Student: Which surface does this nanobody cover? Its target is the flagellar protein FliT from Brevibacillus massiliensis.

Target: MMETALEPLLERLLALTLDLEKCVNDPQEEPEEWVKIFEERQGVMDSISSMLANGEVLSEPLKHKYVEKAYHCDQKILPVLNRRKEELAAKIGQLNRRKTANLQYHGYGNFASYGAFFDQKN

Starting binder: EVQLVESGGGLVQPGGSLRLSCAASGRINSFFAMGWYRQAPGKGRELVAGIQVIIDKTGYADSVKGRFTISRDNAKNTLYLQMNSLRPEDTAVYYCAFSRNMNNPDLFGGDAYWGQGTLVTVSS

In silico complex, binder last:
């Protein structure tokens, strides 16, 4: 009962993350499509976080089934973004003219190393 | 909305210790990543120490490994950084950041919440 409302959001989180991976690996897709999927995922993450802040529990089975899978999928996205960072910076500059997201210049080099910071062998 | 307030910075001699605190106005157990960043004058912001809740790991920059320890107290909604054996190159403004995003990079302006910063100066 308590996990019913959380599980649909977790399922959507994973689905959107898989869609994002597909989009960033498709050379025909424009970065604007990545940003749309990312923004939708942020909305889902906000909903999940609100439920956790209100006392909902992210059980280990649900974390393993959805969140860990989404996290590892996200780690595959980071190298693609690093390779295309010049193109992304140009597109982000145009999108920032519309004030849709606070896309910062800082940290370009950081997201390439982010996963390694936590991913210890064994 | 969560607000973060850092404290514990100050002037300290090389070899000294400081403990930074980051008090959150809300429950920190709703975040998937949390960490301490620092920015020295004229340099970019760098991740110093972090907790990745999703994979249950802590991590440290090579430059601080063995000297700094990150920890948290969920009951007090506070993140800590114990800094030992401080060096002049540790001089920086230290920021805490919490993220509801899984990856915690500052990509697309994610769901990161940042404190105002606390200055640490290590000087003889």
């Amino acid at each position: 009962m308590m996990e019913t409302a959380l599980e649909p959001l977790l399922e959507r989180l994973l689905a959107l993350t898989l869609d994002l991976e597909k989009c960033v690996n498709d050379p025909q897709e424009e970065p604007e499509e990545w940003v749309k999927i990312f923004e939708e995922r942020q909305g889902v993450m906000d909903s999940i976080s609100s439920m956790l802040a209100n006392g909902e529990v992210l059980s280990e089975p649900l974390k393993h089934k959805y969140v860990e899978k989404a996290y590892h999928c996200d780690q595959k996205i980071l190298p693609v973004l690093n390779r295309r960072k010049e193109e992304l910076a140009a597109k982000i500059g145009q999108l920032n003219r519309r004030k849709t997201a606070n896309l910062q210049y800082h940290g370009y080099g950081n997201f390439a190393s982010y996963g390694a910071f936590f991913d210890q062998k064994n | 909305e969560v607000q973060l307030v850092e404290s514990g910075g100050g002037l300290v001699q090389p070899g000294g210790s400081l403990r930074l605190s980051c008090a959150a106005s809300g429950r920190i157990n709703s975040f998937f990543a949390m960490g301490w960043y620092r920015q020295a004058p004229g340099k970019g912001r760098e991740l110093v120490a972090g907790i990745q809740v999703i994979i249950d790991k802590t991590g440290y920059a090579d430059s601080v490994k063995g000297r700094f320890t990150i920890s948290r107290d969920n009951a007090k909604n506070t993140l800590y950084l114990q800094m030992n054996s401080l060096r002049p190159e540790d001089t920086a403004v230290y920021y805490c950041a919490f993220s509801r995003n899984m990856n915690n990079p500052d990509l697309f302006g994610g769901d990161a919440y940042w404190g105002q910063g606390t200055l640490v100066t290590v000087s003889s």

Tutor: It covers a largely helical face that mixes hydrophobic and polar side chains, plus nearby loops. All structures and changes in binding here are computed, with no measurement to confirm them. Numbering is sequential along each chain, and three-letter names denote target residues unless marked as the binder's.

Student: What about asparagine 29 to valine, arginine 100 to isoleucine and aspartate 111 to tyrosine?

Tutor: The asparagine grazes Leu52, the arginine rests on Ser49, and the aspartate lies near the similarly charged Asp46. The variant scores far below the start. No reliable pose emerges, so contacts cannot explain why.

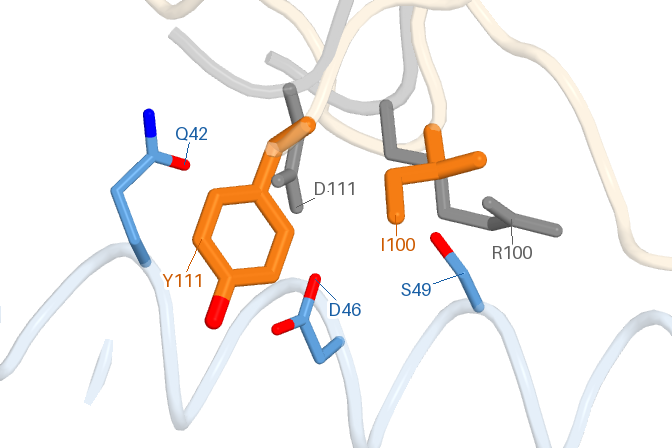
Aspartate 111 to tyrosine and arginine 100 to isoleucine, overlaid on the earlier pose near Asp46 and Ser49, with old side chains gray, new ones orange and target residues blue. Here and below, any dashes link polar atoms that lie close in one sampled model; only those that persist from model to model count as bonds in the text.

Student: And asparagine 29 to leucine, methionine 102 to histidine, aspartate 106 to tyrosine and phenylalanine 108 to valine?

Tutor: The methionine sits among Leu13, Met45, Ala70 and Tyr71, the phenylalanine covers a patch around Phe38, and the others make light contact. This trial underperforms badly in silico, with no dependable pose. Disturbing two hydrophobic contacts may be responsible.

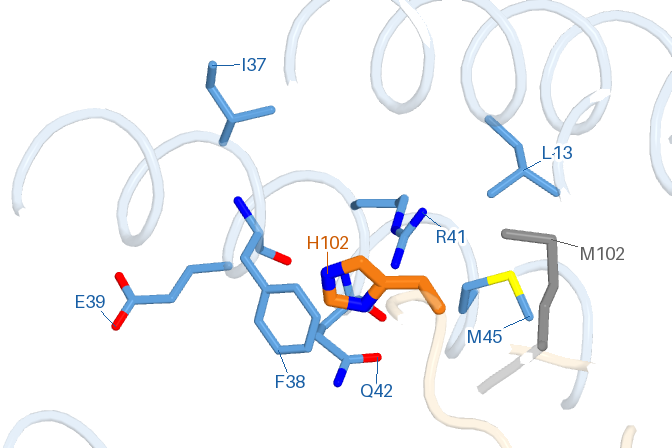
Methionine 102 to histidine, overlaid on the earlier pose near Leu13 and Met45.

Student: What about phenylalanine 32 to leucine, leucine 107 to tyrosine and phenylalanine 108 to leucine?

Tutor: Position 32 meets Met45 and Leu52, while 107 skims the patch under 108. By the model, binding is much less likely. The placement is uncertain, though the leucines may cover less surface than the rings they replace.

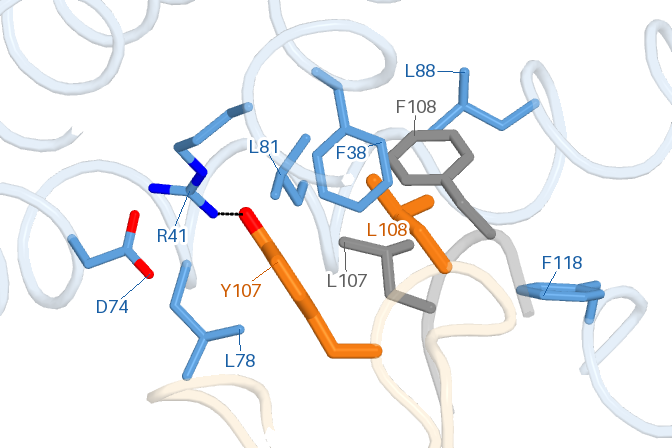
Phenylalanine 108 to leucine and leucine 107 to tyrosine, near Phe38 and Leu88.

Student: And isoleucine 54 to tryptophan, isoleucine 55 to valine, methionine 102 to tyrosine and aspartate 106 to asparagine?

Tutor: Both isoleucines and the methionine touch Tyr71, position 54 also meets Val67 and Glu68, and the aspartate brushes Gln104 and His106. The modelled interface improves, making this the current lead. In a shifted pose, the tryptophan spans Met45, Ile48, Ser49, Leu52, Leu58 and Val67, and the valine takes over Glu68. The tyrosine hydrogen-bonds to the backbone of Ala70 and Tyr71. Broader hydrophobic coverage plausibly helps, but no substitution is isolated.

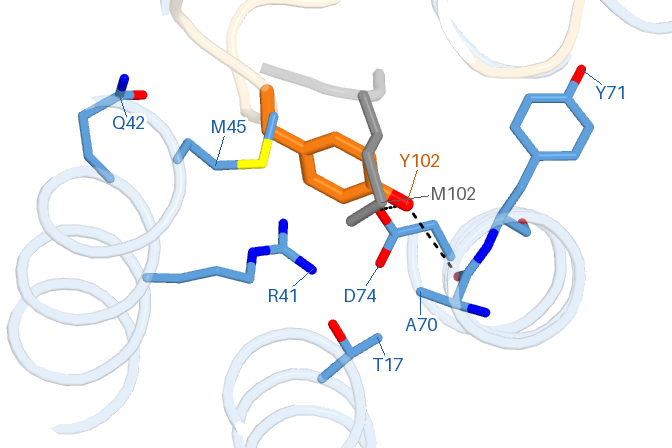
Methionine 102 to tyrosine, near Met45, Ala70 and Tyr71.

Student: From that lead, what about isoleucine 51 to threonine, threonine 58 to valine, and asparagines 101 and 103 to aspartate?

Tutor: The first two graze Phe118, and the asparagines skim Phe38, Arg41 and Gln42. The set is predicted to be very harmful, although binder Asp103 forms a salt bridge with Arg41. Perhaps stripping water from two carboxylates costs more than one bridge repays.

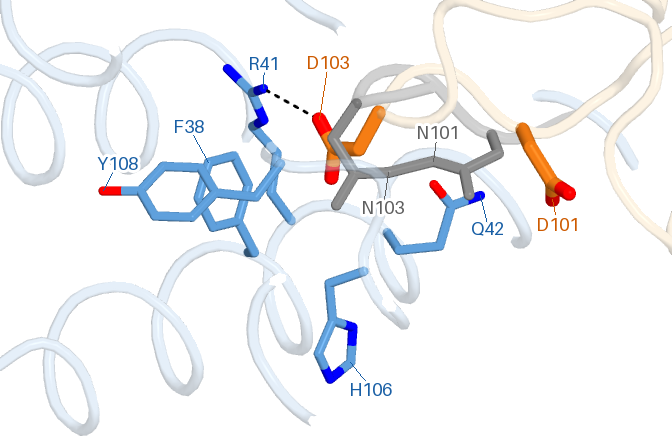
Asparagines 101 and 103 to aspartate, near Arg41 and Gln42.

Student: And valine 55 to tyrosine, asparagine 101 to leucine and proline 105 to methionine?

Tutor: The valine contacts Val67, Glu68 and Tyr71, the asparagine brushes Gln42, and the proline meets Phe111 and Tyr114. The modelled interface deteriorates sharply. The new tyrosine bonds to Asp74, but the pose moves and binder Tyr102 loses its bond to Tyr71. Added bulk or a loop loosened by losing proline could contribute.

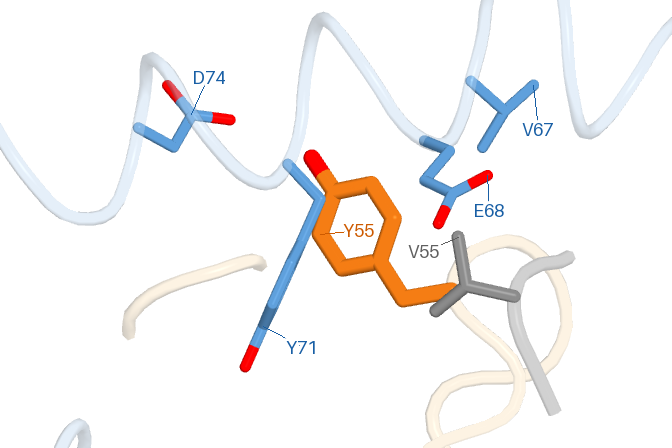
Valine 55 to tyrosine, near Tyr71 and Asp74.

Student: How about arginine 27 to phenylalanine, glutamine 52 to tyrosine and valine 55 to isoleucine?

Tutor: The arginine hydrogen-bonds to the Leu52 backbone, the glutamine touches Tyr71 and Phe118, and the valine also meets Tyr71. This scores below the current lead. The pose shifts, with positions 52 and 55 keeping their partners, so the arginine's lost bond may matter.

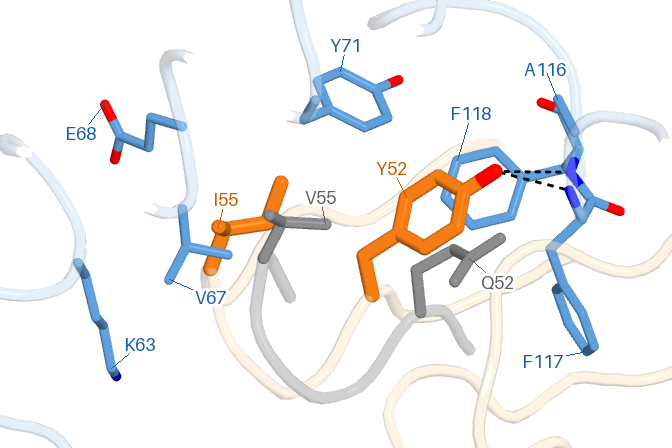
Valine 55 to isoleucine and glutamine 52 to tyrosine, near Tyr71 and Phe118.

Student: And glutamine 52 to asparagine, arginine 100 to asparagine and tyrosine 102 to leucine?

Tutor: The glutamine meets Tyr71, the arginine Gln42 and Ser49, and the tyrosine Arg41, Met45 and Asp74. The combination underperforms in silico. Position 52 no longer reaches Tyr71, and the leucine packs without the tyrosine's hydrogen bonds. Either loss might count in this setting.

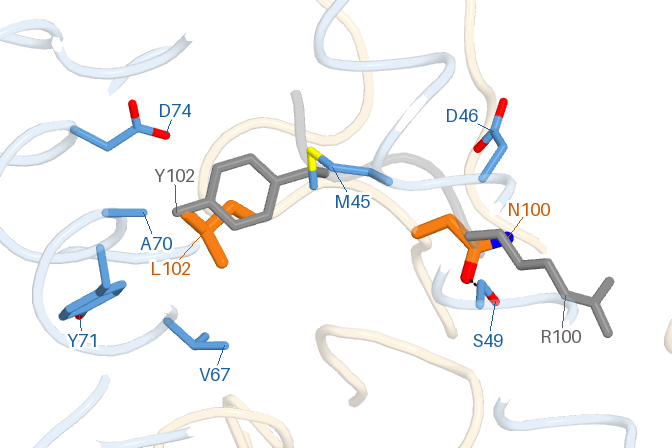
Tyrosine 102 to leucine and arginine 100 to asparagine, near Met45, Ser49 and Tyr71.

Student: What about arginine 27 to tyrosine, tryptophan 54 to leucine and threonine 58 to lysine?

Tutor: The arginine contacts Leu52 and Ala53, the tryptophan covers the patch around Ile48, and the threonine grazes Phe118. The variant is far less likely to bind, by the model, and has no convincing pose. Leucine may be too small for that patch.

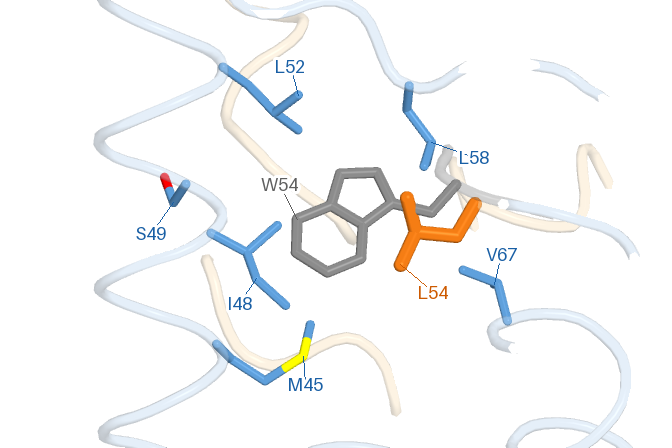
Tryptophan 54 to leucine, near Ile48, Leu52 and Val67.

Student: And threonine 58 to serine, glycine 59 to lysine and tyrosine 102 to valine?

Tutor: The first two skim Phe118, while the tyrosine reaches from Arg41 to Tyr71. This scores far below the current lead. The binder shifts, and the valine touches only Met45, suggesting it is too short for the site.

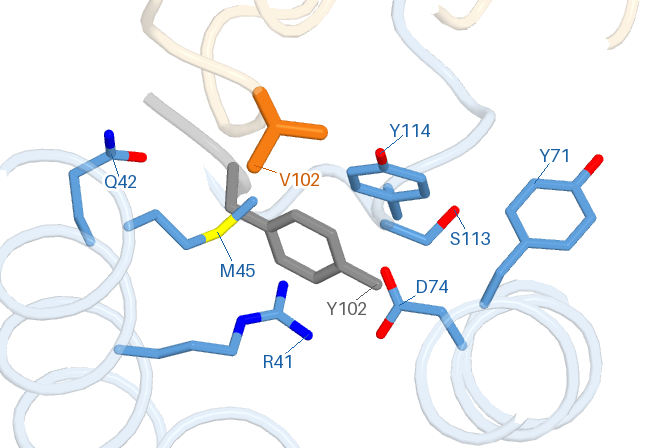
Tyrosine 102 to valine, near Arg41, Met45 and Tyr71.

Student: How about phenylalanine 32 to asparagine, isoleucine 51 to glutamate and arginine 100 to asparagine?

Tutor: The phenylalanine rests on Met45, the isoleucine brushes Phe118, and the arginine meets Gln42 and Ser49. These substitutions are predicted to be harmful. In an altered pose, binder Asn100 bonds to Met45, Asp46 and Ser49, but position 32 nearly leaves Met45. The polar gains apparently fail to repay lost packing.

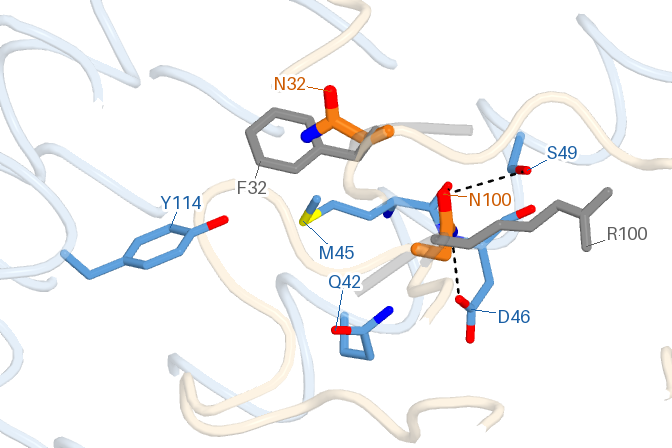
Arginine 100 and phenylalanine 32 to asparagine, near Met45, Asp46 and Ser49.

Student: And tryptophan 54 to aspartate, glycine 59 to leucine, arginine 100 to glutamate and phenylalanine 108 to tyrosine?

Tutor: The tryptophan covers its hydrophobic patch, the glycine skims Phe117, and the arginine touches Ser49. The phenylalanine has no stable partner in this lead. The variant underperforms severely in silico and cannot be placed reliably. Charge on a greasy surface is a likely cause.

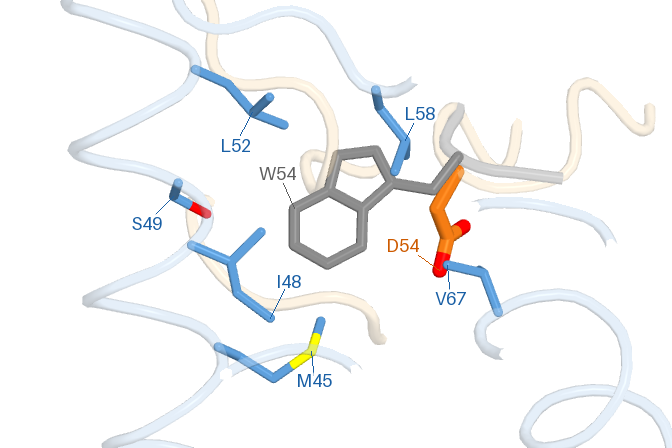
Tryptophan 54 to aspartate, overlaid on the earlier pose near Ile48 and Leu52.

Student: What about phenylalanine 32 to valine, tyrosine 102 to leucine and aspartate 111 to tyrosine?

Tutor: Both old rings touch Met45, with the tyrosine also bonding to Ala70 and Tyr71, while the aspartate lacks a steady partner. This outperforms the current lead in silico and replaces it. The leucine nestles among Leu13, Arg41, Met45, Ala70, Tyr71 and Asp74, and the new tyrosine meets Phe38 and Gln42. With the pose shifted, the binder's backbone at 32, 53 and 54 hydrogen-bonds to Tyr71. The substitutions at 102 and 111 also appear in losing trials, so context seems to matter.

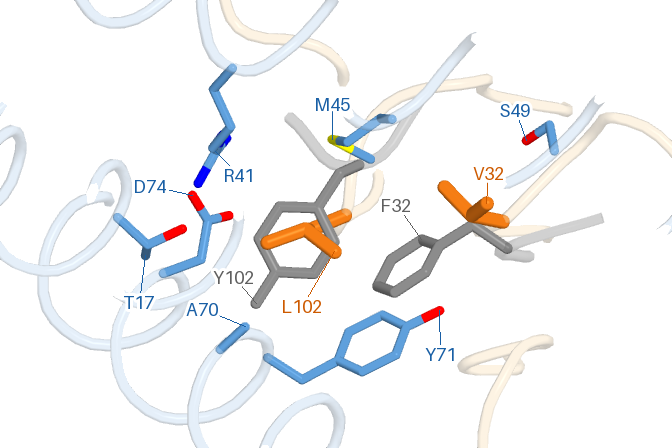
Tyrosine 102 to leucine and phenylalanine 32 to valine, near Met45 and Tyr71.

Student: From there, what about glutamine 52 to asparagine, asparagine 106 to aspartate and tyrosine 111 to aspartate?

Tutor: The glutamine meets Tyr71 and Phe118, the asparagine grazes His106, and the tyrosine lies against Phe38 and Gln42. The modelled interface deteriorates. The pose moves, packing thins at 52 and 111, and the three backbone bonds to Tyr71 vanish, which together may explain it.

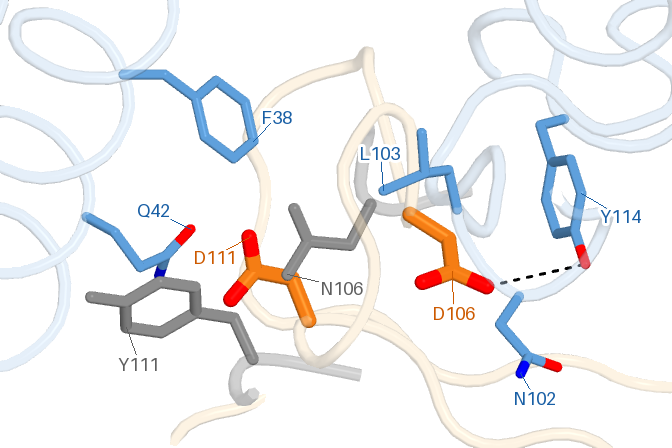
Asparagine 106 and tyrosine 111 to aspartate, with Phe38 and Gln42.

Student: And valine 55 to tyrosine, asparagine 101 to glycine and asparagine 104 to leucine?

Tutor: The valine touches Lys63, Val67, Glu68 and Tyr71, position 101 bonds to Arg41, and 104 has no regular partner. By the model, binding is less likely. New bonds to Glu68 and Tyr114 seem not to offset losing those to Arg41 and Tyr71.

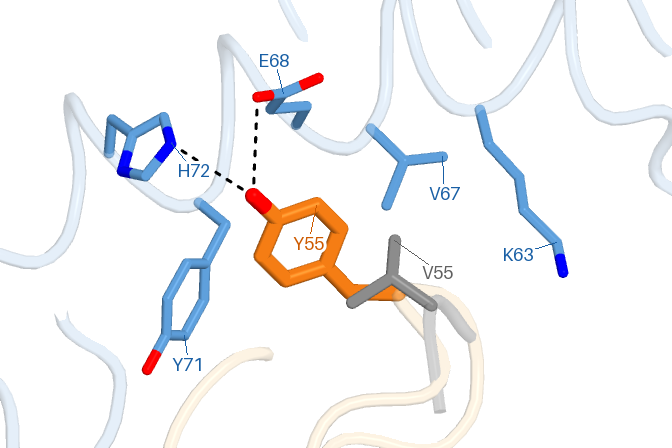
Valine 55 to tyrosine, near Glu68 and Tyr71.

Student: How about asparagine 29 to serine, asparagine 101 to tryptophan and glycine 109 to aspartate?

Tutor: Position 29 brushes Ala53, 101 engages Phe38 and Arg41, and 109 skims His106. This scores below the current lead. The tryptophan enters the site used by binder Leu102, perhaps displacing the loop, as contacts from 103, 107 and 108 are lost.

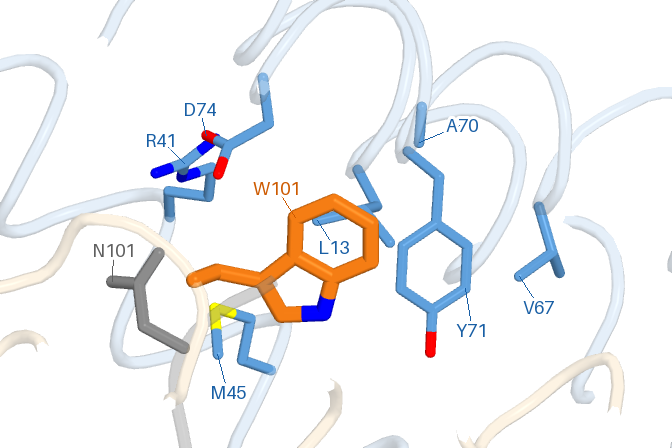
Asparagine 101 to tryptophan, near Met45, Tyr71 and Asp74.

Student: And glutamine 52 to asparagine, asparagine 104 to glycine and proline 105 to phenylalanine?

Tutor: The glutamine contacts Tyr71 and Phe118, the asparagine has no lasting contact, and the proline grazes His106 and Tyr108. The trial is predicted to be strongly harmful. The phenylalanine lands on Ala70, Tyr71 and Asp74, and binder positions 32 and 53 lose their bonds to Tyr71, suggesting a disruptive rearrangement.

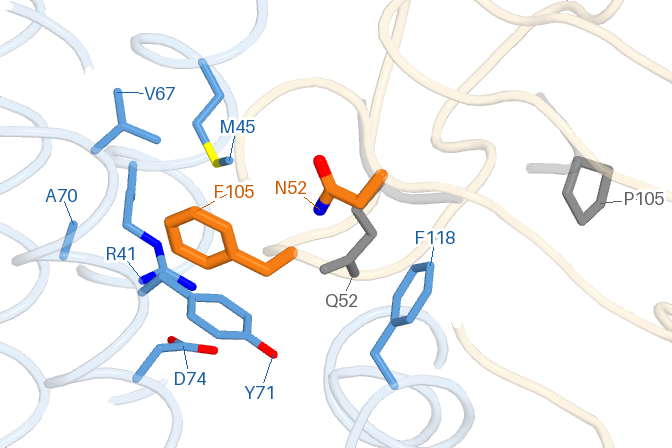
Proline 105 to phenylalanine and glutamine 52 to asparagine, near Tyr71 and Phe118, with the old binder overlaid on the new pose.

Student: What about asparagine 101 to serine, leucine 107 to glycine and glycine 109 to serine?

Tutor: The asparagine engages Phe38 and Arg41, the leucine meets Leu78, Leu81, Tyr105 and His106, and the glycine brushes His106. The set is predicted to be harmless, with no clear gain, so the current lead stays. Binder Ser101 keeps both partners. Position 107 loses its contacts, which suggests they are dispensable here.

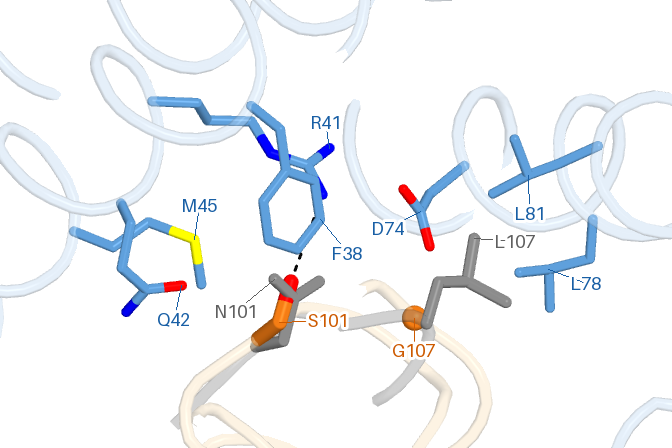
Leucine 107 to glycine and asparagine 101 to serine, near Arg41, Leu78 and Leu81.

Student: Which design is best overall?

Tutor: The binder carrying Val32, Trp54, Val55, Leu102, Asn106 and Tyr111. It scores far above the start, with a confidently modelled interface.

Its sequence: EVQLVESGGGLVQPGGSLRLSCAASGRINSFVAMGWYRQAPGKGRELVAGIQVWVDKTGYADSVKGRFTISRDNAKNTLYLQMNSLRPEDTAVYYCAFSRNLNNPNLFGGYAYWGQGTLVTVSS

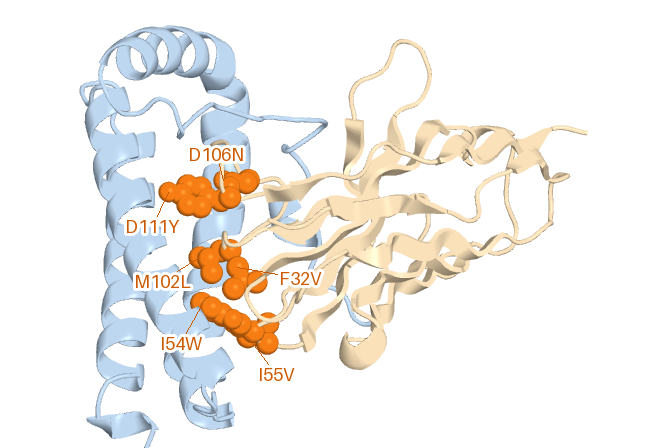
The final complex, with the target pale blue, the binder pale orange and side chains that differ from the start as orange spheres.

Student: So what does this target want?

Tutor: The predictions favor a large aromatic at binder position 54 for the patch around Ile48 and Leu52, a compact valine at 55, and leucine at 102 between Met45 and Tyr71. They also favor backbone hydrogen bonds to Tyr71, seen with valine at 32, along with glutamine at 52, a small polar residue at 101 for Arg41, and aromatics at 108 and 111 against Phe38. They disfavor shrinking or charging 54, valine at 102, bulky residues at 101 or 105, and added acidic groups in these loops. Since substitutions always come in groups, each preference remains an inference.